# Minibinder variants against an Mce-associated membrane protein

## The starting design

The starting design was a 69-residue minibinder, two helices joined by a long loop, that lay across the strands and neighbouring helices of an Mce-associated membrane protein from Thermomonosporaceae. All structures and binding effects here were predicted by computation, not measured.

Target sequence: MTAEEEDRAPLRARLRGRLRGRATGRLLLALAVAFAAWGGWSLWRAEGNESIDFGAARDEVLAAGRANVAVLNTIDAAQADVGLQKWLDASTGPLRDELNRSREQDRLRIQQARTSTRGVVTDAAVTQLDVRAGTALLIAMVRVEVTAPSGGGATTDRKRFEAGLTRTPNGWKLRSLTAIPVDSSRP

Starting binder sequence: EEESEEEKADKEKQKKEAKRVLKKILNGKEPYDPYSKSPNPIILFSNPEADLTFKEYIQRKVKELEAQK

The predicted pose of the binder on its target:
Amino acid sequence: MTAEEEDRAPLRARLRGRLRGRATGRLLLALAVAFAAWGGWSLWRAEGNESIDFGAARDEVLAAGRANVAVLNTIDAAQADVGLQKWLDASTGPLRDELNRSREQDRLRIQQARTSTRGVVTDAAVTQLDVRAGTALLIAMVRVEVTAPSGGGATTDRKRFEAGLTRTPNGWKLRSLTAIPVDSSRP
Amino acid sequence: EEESEEEKADKEKQKKEAKRVLKKILNGKEPYDPYSKSPNPIILFSNPEADLTFKEYIQRKVKELEAQK
Repeated sequence: MTAEEEDRAPLRARLRGRLRGRATGRLLLALAVAFAAWGGWSLWRAEGNESIDFGAARDEVLAAGRANVAVLNTIDAAQADVGLQKWLDASTGPLRDELNRSREQDRLRIQQARTSTRGVVTDAAVTQLDVRAGTALLIAMVRVEVTAPSGGGATTDRKRFEAGLTRTPNGWKLRSLTAIPVDSSRP
Repeated sequence: EEESEEEKADKEKQKKEAKRVLKKILNGKEPYDPYSKSPNPIILFSNPEADLTFKEYIQRKVKELEAQK
């Protein structure tokens, strides 16, 4: 051991101790304040935004519900795979699982029928909305324009749905789409 | 937990709009064909209220809206 190493150790320890004492204390305090501010801002943002924005959430559900219900009633028979992917993108949970499971069968059915549709939501109402749970129910009337293959002309169908929606990171998606009951007056 | 006056107004607006649309649906005269041939595979989900007529279903939904809050 050389004397230079011993001399350097005490001197360096004092300089590092002094700098570490003040800089470390200030750094730890700054980190603690930043963490507390970040945590407080995060909690405040989450609570404030949800509790204040019922009207905004209702408008979001209505817009998303109309768009997604229209998507599920729209398909171009010449681009069945593209349309089926759009159906998946508009859906979540049980509805998405069913659409995934039946995708190949649906594609063949659409291609064999050679029939295209375009759905437009003519009336819709949000009947339940739970902003905290991220769930909603919507009633929708849909006009479906049905185009026959090879110039057979277009017809118009009308459908009525109850739609269940769930909030996802990518917006409100359809969890369910159920036909509203009708009188069984036809054989 | 505490509702603001703005939140109460928003919920009342939601209920009023929903009732208006449901009454429009109930009183609508546009043709409805339940045997539509559109290639929409999704309408196969059963409705647990399938025994209700359309009118009874809509009237029940209006009643549920009025009972909210």

The binder's first helix ran from target F54 and R58 along the strand at D123–V126. Its loop reached target L72, W87, L95 and F161, and its second helix rested against target I180 and P181, with binder Y57 and K61 engaging target E162.

## The first helix and the middle of the loop

The binder was changed by Q14→H, and what followed for predicted binding was enhancement. The glutamine, in the first helix, had rested against target F54 and R58 and hydrogen-bonded to the V126 backbone. Histidine kept all this, adding packing against V126 and a hydrogen bond to R58. A ring that both packs and hydrogen-bonds probably suited this mixed surface. The swap was carried forward.

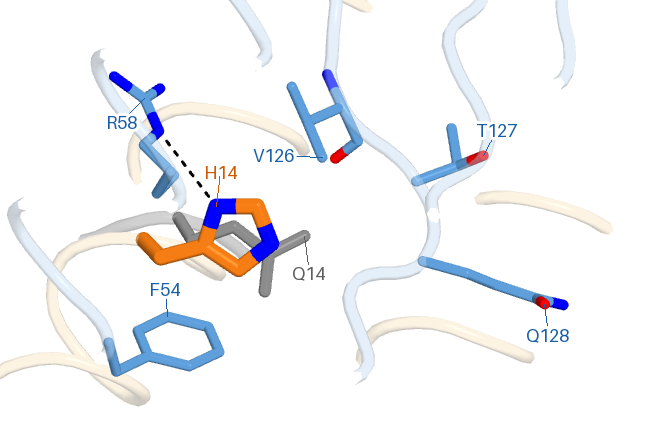
Q14→H beside target F54, R58 and V126, with the old side chain gray, the new one orange and target residues blue. These views use one predicted model apiece and draw its polar contacts as dashes; some don't hold up in repeat predictions, and the text doesn't count them.

Due to I42→P, the modelled interaction was reinforced. In the running best, this loop isoleucine had no lasting contact, whereas proline sat against target W87. The backbones of binder S38 and P39 also gained hydrogen bonds to target K159 and R109, respectively. Proline restricts the backbone and may have held the loop in a fitting shape. This design became the running best.

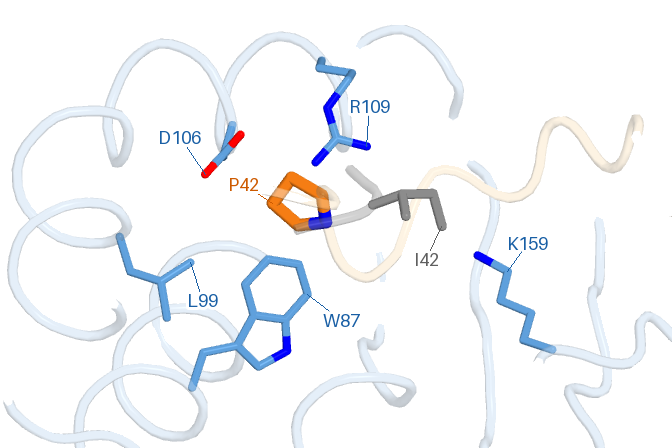
I42→P with target W87, L99, R109 and K159.

## The loop and the second helix

It seemed from the prediction that the P34→G/L44→P/F54→M variant bound much less strongly than the running best. Binder position 34 lost target V182, and position 44 traded the hydrophobic target residues L95 and L99 for E98. In the second helix, methionine only grazed the surface where phenylalanine had met target R160 and I180. The binder shifted, and no single swap could be blamed.

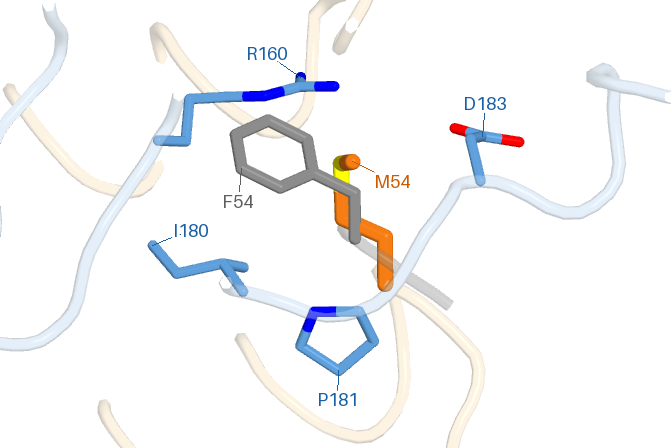
Binder F54→M with target R160, I180, P181 and D183.

What E17→D/P41→I/L65→Y did, basically, was sharply reduce predicted binding. Binder P41 had nestled among target L72, N73, F161 and L177, while L65 met target T127 and E17 skimmed target R58. The variant could not be placed reliably, so its contacts were unknown. Losing the well-seated proline was one plausible cause.

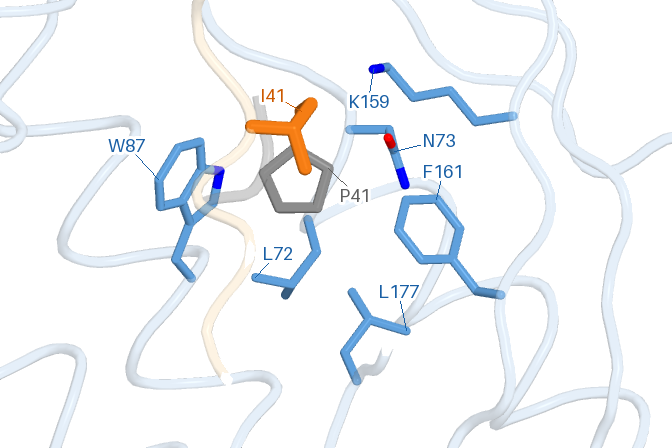
P41→I among target L72, N73, F161 and L177.

The swap E56→N brought a large impairment in computed binding. The second-helix glutamate had formed a salt bridge with target R186, which neutral asparagine could not replace. Far away, binder H14 also lost its hold on target F54 and the V126 backbone, suggesting that the charge pair helped seat the whole binder.

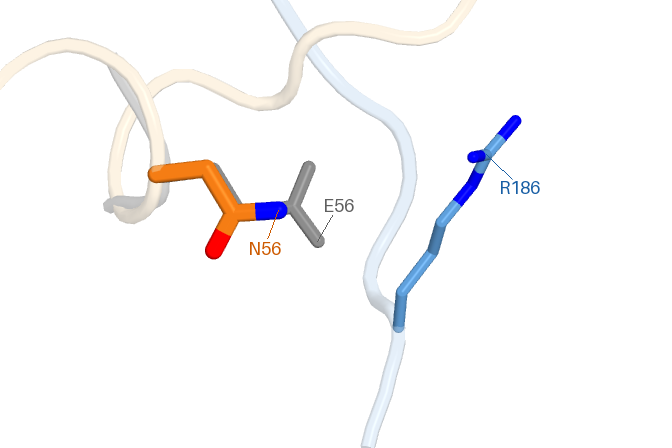
E56→N beside target R186.

## Polar contacts along the first helix and loop

Due to H14→M, the predicted interaction was undermined. Methionine still lay against target F54, R58 and V126 but lacked histidine's hydrogen bonds to R58 and the V126 backbone. Binder D10 gained a salt bridge with target R58, apparently too little to compensate.

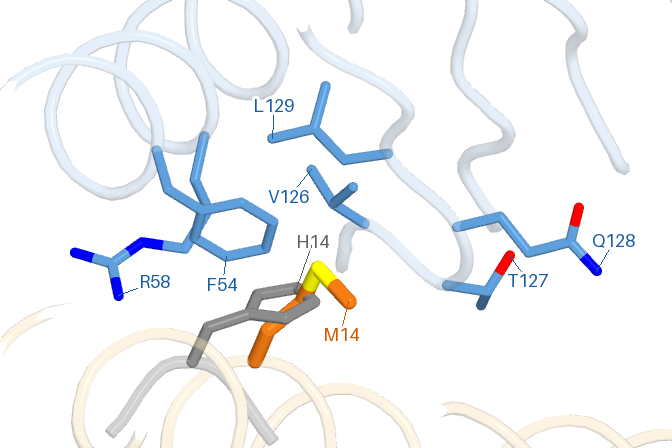
H14→M with target F54, R58 and V126.

The E17→A/N40→D/P41→G variant appeared, as modelled, to bind far less strongly than the running best. Binder N40 had touched target W87 and hydrogen-bonded to T117 and K159, and aspartate kept none of this. Glycine gave up the proline's seat at target L72 and F161, and alanine lost a faint contact with target R58. A loosened loop was the likeliest explanation, though the swaps were not separated.

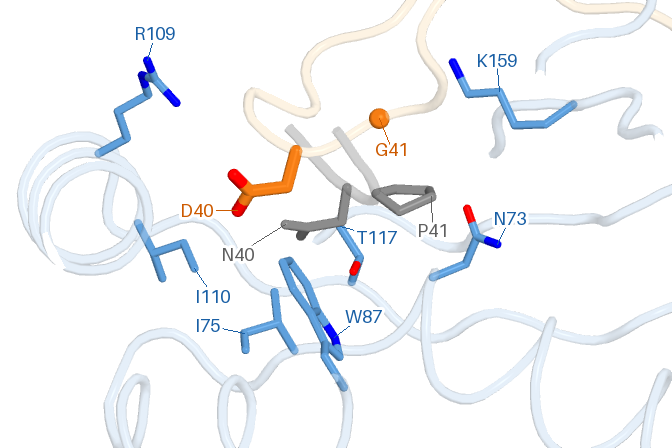
N40→D/P41→G with target N73, W87, T117 and K159.

What Y32→D/N47→S/T53→H did was greatly reduce expected binding, leaving no trustworthy placement. Binder Y32 had covered target R158, K159, R160 and V182, and N47 had hydrogen-bonded to the target's A179 backbone between T178 and P181. Binder T53 had been peripheral. The shorter side chains at 32 and 47 may have failed to reach their partners.

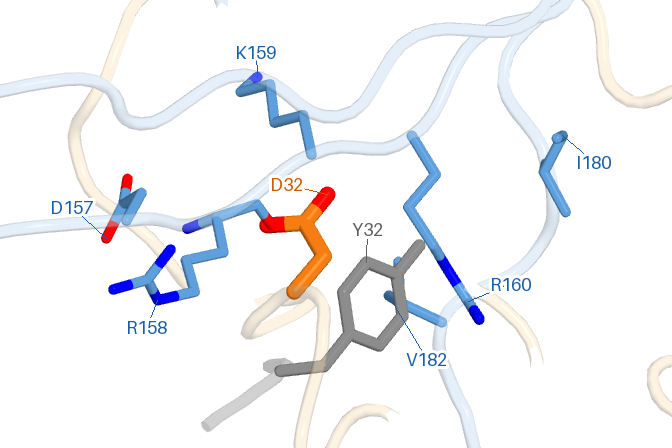
Y32→D with target R158, K159, R160 and V182.

The binder was changed by E17→W/K24→Y/N47→F, and severe impairment of predicted binding followed. No dependable complex emerged. Tyrosine could not reproduce the salt bridge from binder K24 to target D123, nor phenylalanine the side-chain hydrogen bond from N47 to target A179. Those losses, or the bulk of the new aromatics, may have been responsible.

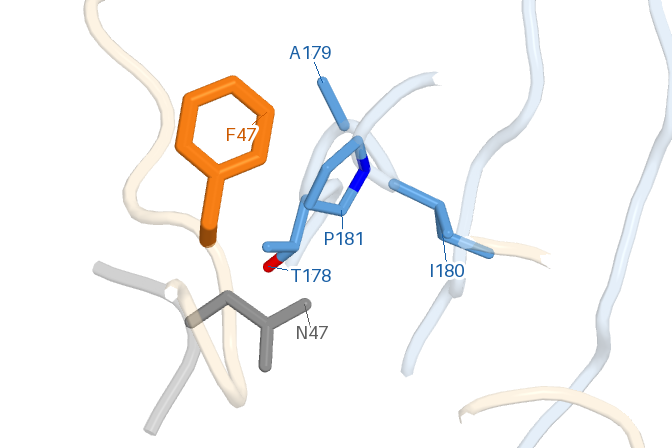
N47→F beside target T178, A179, I180 and P181.

Due to E7→G/I25→Y/S38→E, the computed interaction was badly undermined, and the binder's position became uncertain. Binder I25 had fitted against target D123 and M141, where tyrosine may have been too large. S38 had sat beside target D157, which could repel a glutamate. E7 had only brushed target F54, though glycine can weaken a helix.

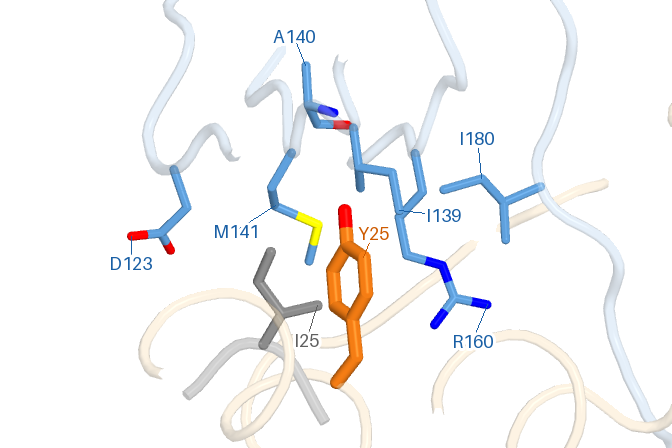
I25→Y with target D123, I139, M141 and R160.

The S38→K variant seemed, in the prediction, to bind much less strongly than the running best. Serine had touched target D157 and made a backbone hydrogen bond to K159. Lysine stayed against D157 but formed no salt bridge, bonding instead to the target's T156 backbone. The binder moved, and its N40 lost target W87 and T117. Small size probably mattered more here than complementary charge.

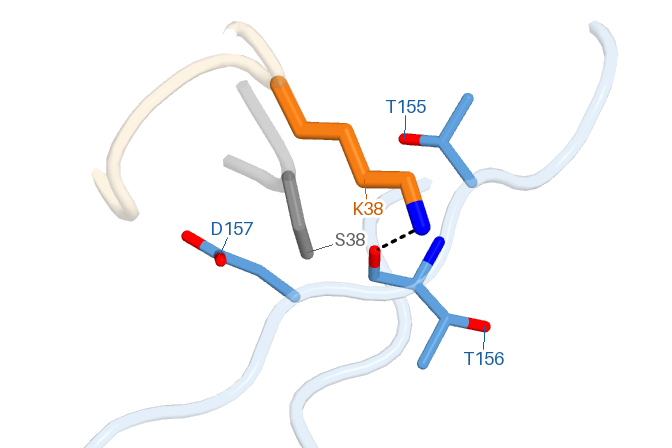
S38→K near target T155, T156 and D157, with the old binder laid onto the new pose.

## The rim and the loop's flanks

What E17→Y did, basically, was reduce modelled binding. The first-helix glutamate had only skirted target R58, and tyrosine leaned on target L62 instead, with nothing changing elsewhere. The contacts did not explain the decline, although a loose attraction to the arginine may have been lost.

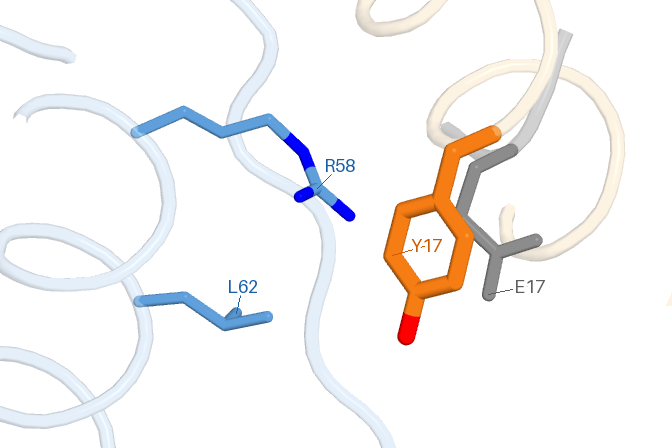
E17→Y with target R58 and L62.

After K11→L/P31→A/F45→Y, predicted binding was heavily impaired. Binder position 11 lost target F54, while position 31 remained marginal. At position 45, tyrosine left target P94, L95 and S176 for A179, and binder P39 and N40 lost contacts with target R109 and W87. The combination seemed to disturb both helix and loop.

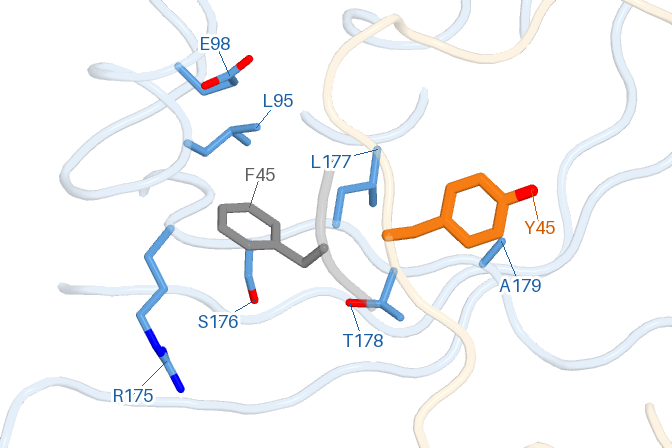
F45→Y with target L95, S176 and A179.

Due to Y32→R/E56→L/K61→R, the expected interaction was greatly undermined, with no reliable bound arrangement. Arginine at 32 would have brought positive charge toward target R158, K159 and R160, where tyrosine had lain, and leucine could not pair with target R186. Binder K61 had touched target I139 and paired with E162; its replacement kept the charge but changed the shape. Any of these could have contributed.

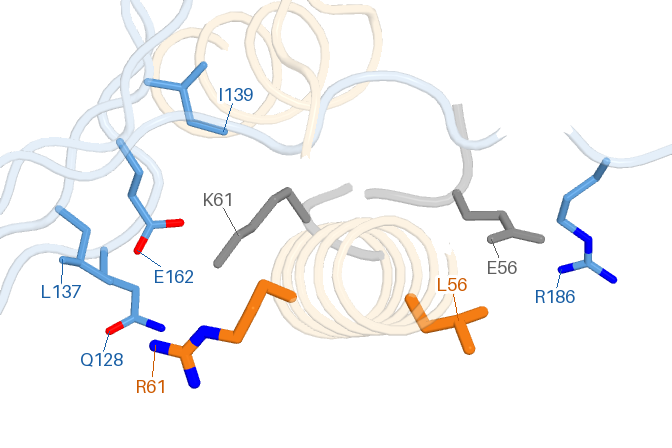
K61→R/E56→L near target I139, E162 and R186, with the variant laid onto the earlier design's pose.

The L52→A variant was predicted to bind far less strongly than the running best. The leucine had merely grazed target P181, so direct contact hardly explained the drop. Further along the loop, however, binder S38 and N40 lost backbone hydrogen bonds to target K159, and N40 left target W87. The leucine may have supported the loop's own shape.

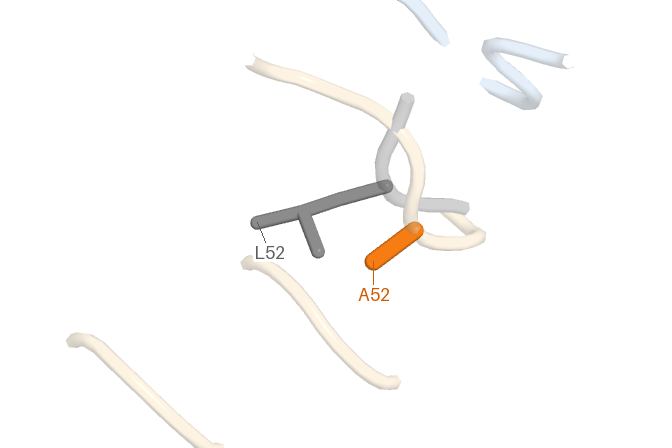
L52→A, with no target residue near enough to be drawn.

## The target's strands and the patch around W87

What H14→M/E49→Y/F54→L did was boost predicted binding. Binder E49 had sat near the like charge of target E162. Tyrosine hydrogen-bonded to that glutamate and lay against it, T178 and P181. Leucine at binder position 54 exchanged target R160 and I180 for P181 and D183, and methionine again kept histidine's packing without its hydrogen bonds. Since H14→M alone had been unfavourable, the gain probably came from the other swaps or the combination, plausibly through relief of the repulsion. All three were carried forward.

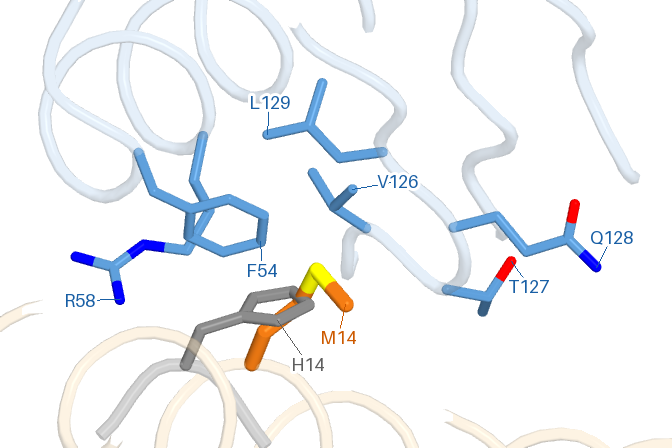
H14→M against target F54, R58 and V126.

The binder was changed by G28→S/I43→P/F45→T, and what followed for computed binding was enhancement. Serine hydrogen-bonded to target R160, where glycine had made no lasting contact. Isoleucine had only brushed target L95 and L177, whereas proline settled among L72, W87, L95 and L99. Threonine gave up phenylalanine's contact with target P94 for L95 and S176, and bonded to the L177 backbone through both its backbone and its side chain. Closer hydrophobic fit and pairing with the strand may each have helped, but no swap was isolated. All three were kept.

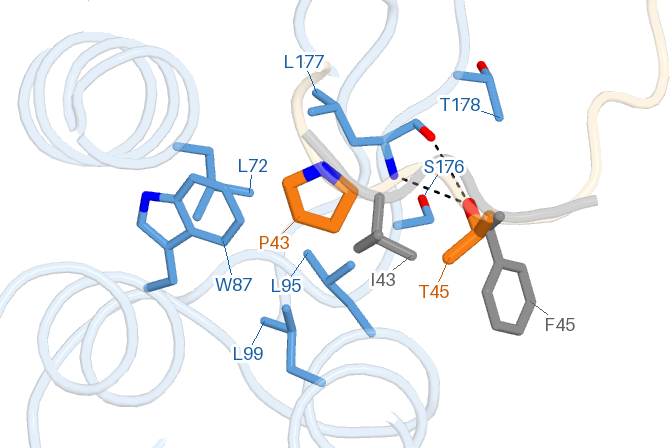
I43→P/F45→T with target L72, W87, L95, L99 and L177.

## The whole interface

The best design overall carried Q14→M/G28→S/I42→P/I43→P/F45→T/E49→Y/F54→L relative to the start. It was predicted to bind far better than the starting design, and its interface was modelled with confidence.

Its sequence: EEESEEEKADKEKMKKEAKRVLKKILNSKEPYDPYSKSPNPPPLTSNPYADLTLKEYIQRKVKELEAQK

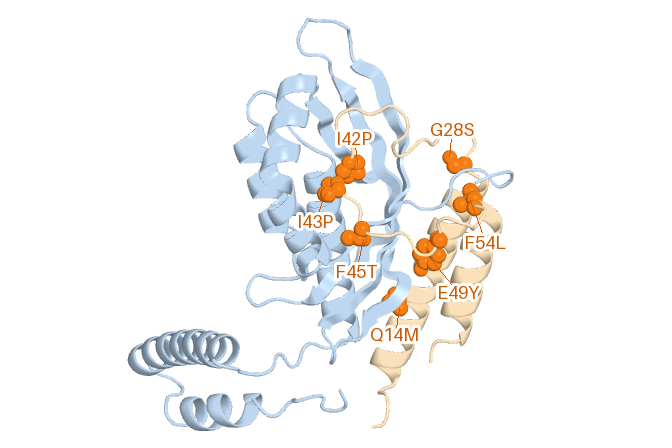
The final complex, with the target pale blue, the binder pale orange and side chains that differ from the start as orange spheres.

In the binder's loop, the predictions favoured prolines at 42 and 43, facing the target patch around L72, W87, L95 and F161, followed by threonine at 45 and asparagine at 47 to hydrogen-bond with the backbone of target L177 and A179. Target E162 was best served by hydrogen-bond donors and positive charge, supplied by binder Y49, Y57 and K61.

Along the first helix and just beyond, they favoured a residue at 14 that filled the space by target F54, R58 and V126, with histidine best among the single swaps. The best design also kept aliphatic V21, L22 and I25 over target I139 and M141, K24 opposite target D123 and aromatic Y32 against target V182.

The predictions argued against lysine at binder position 38, tyrosine at 17, trimming L52 and neutralising E56, even where direct contact was sparse. Less certainly, because those swaps came in groups, they discouraged replacing binder Y32, N40, P41 or N47, or putting large aromatics at 24 and 25.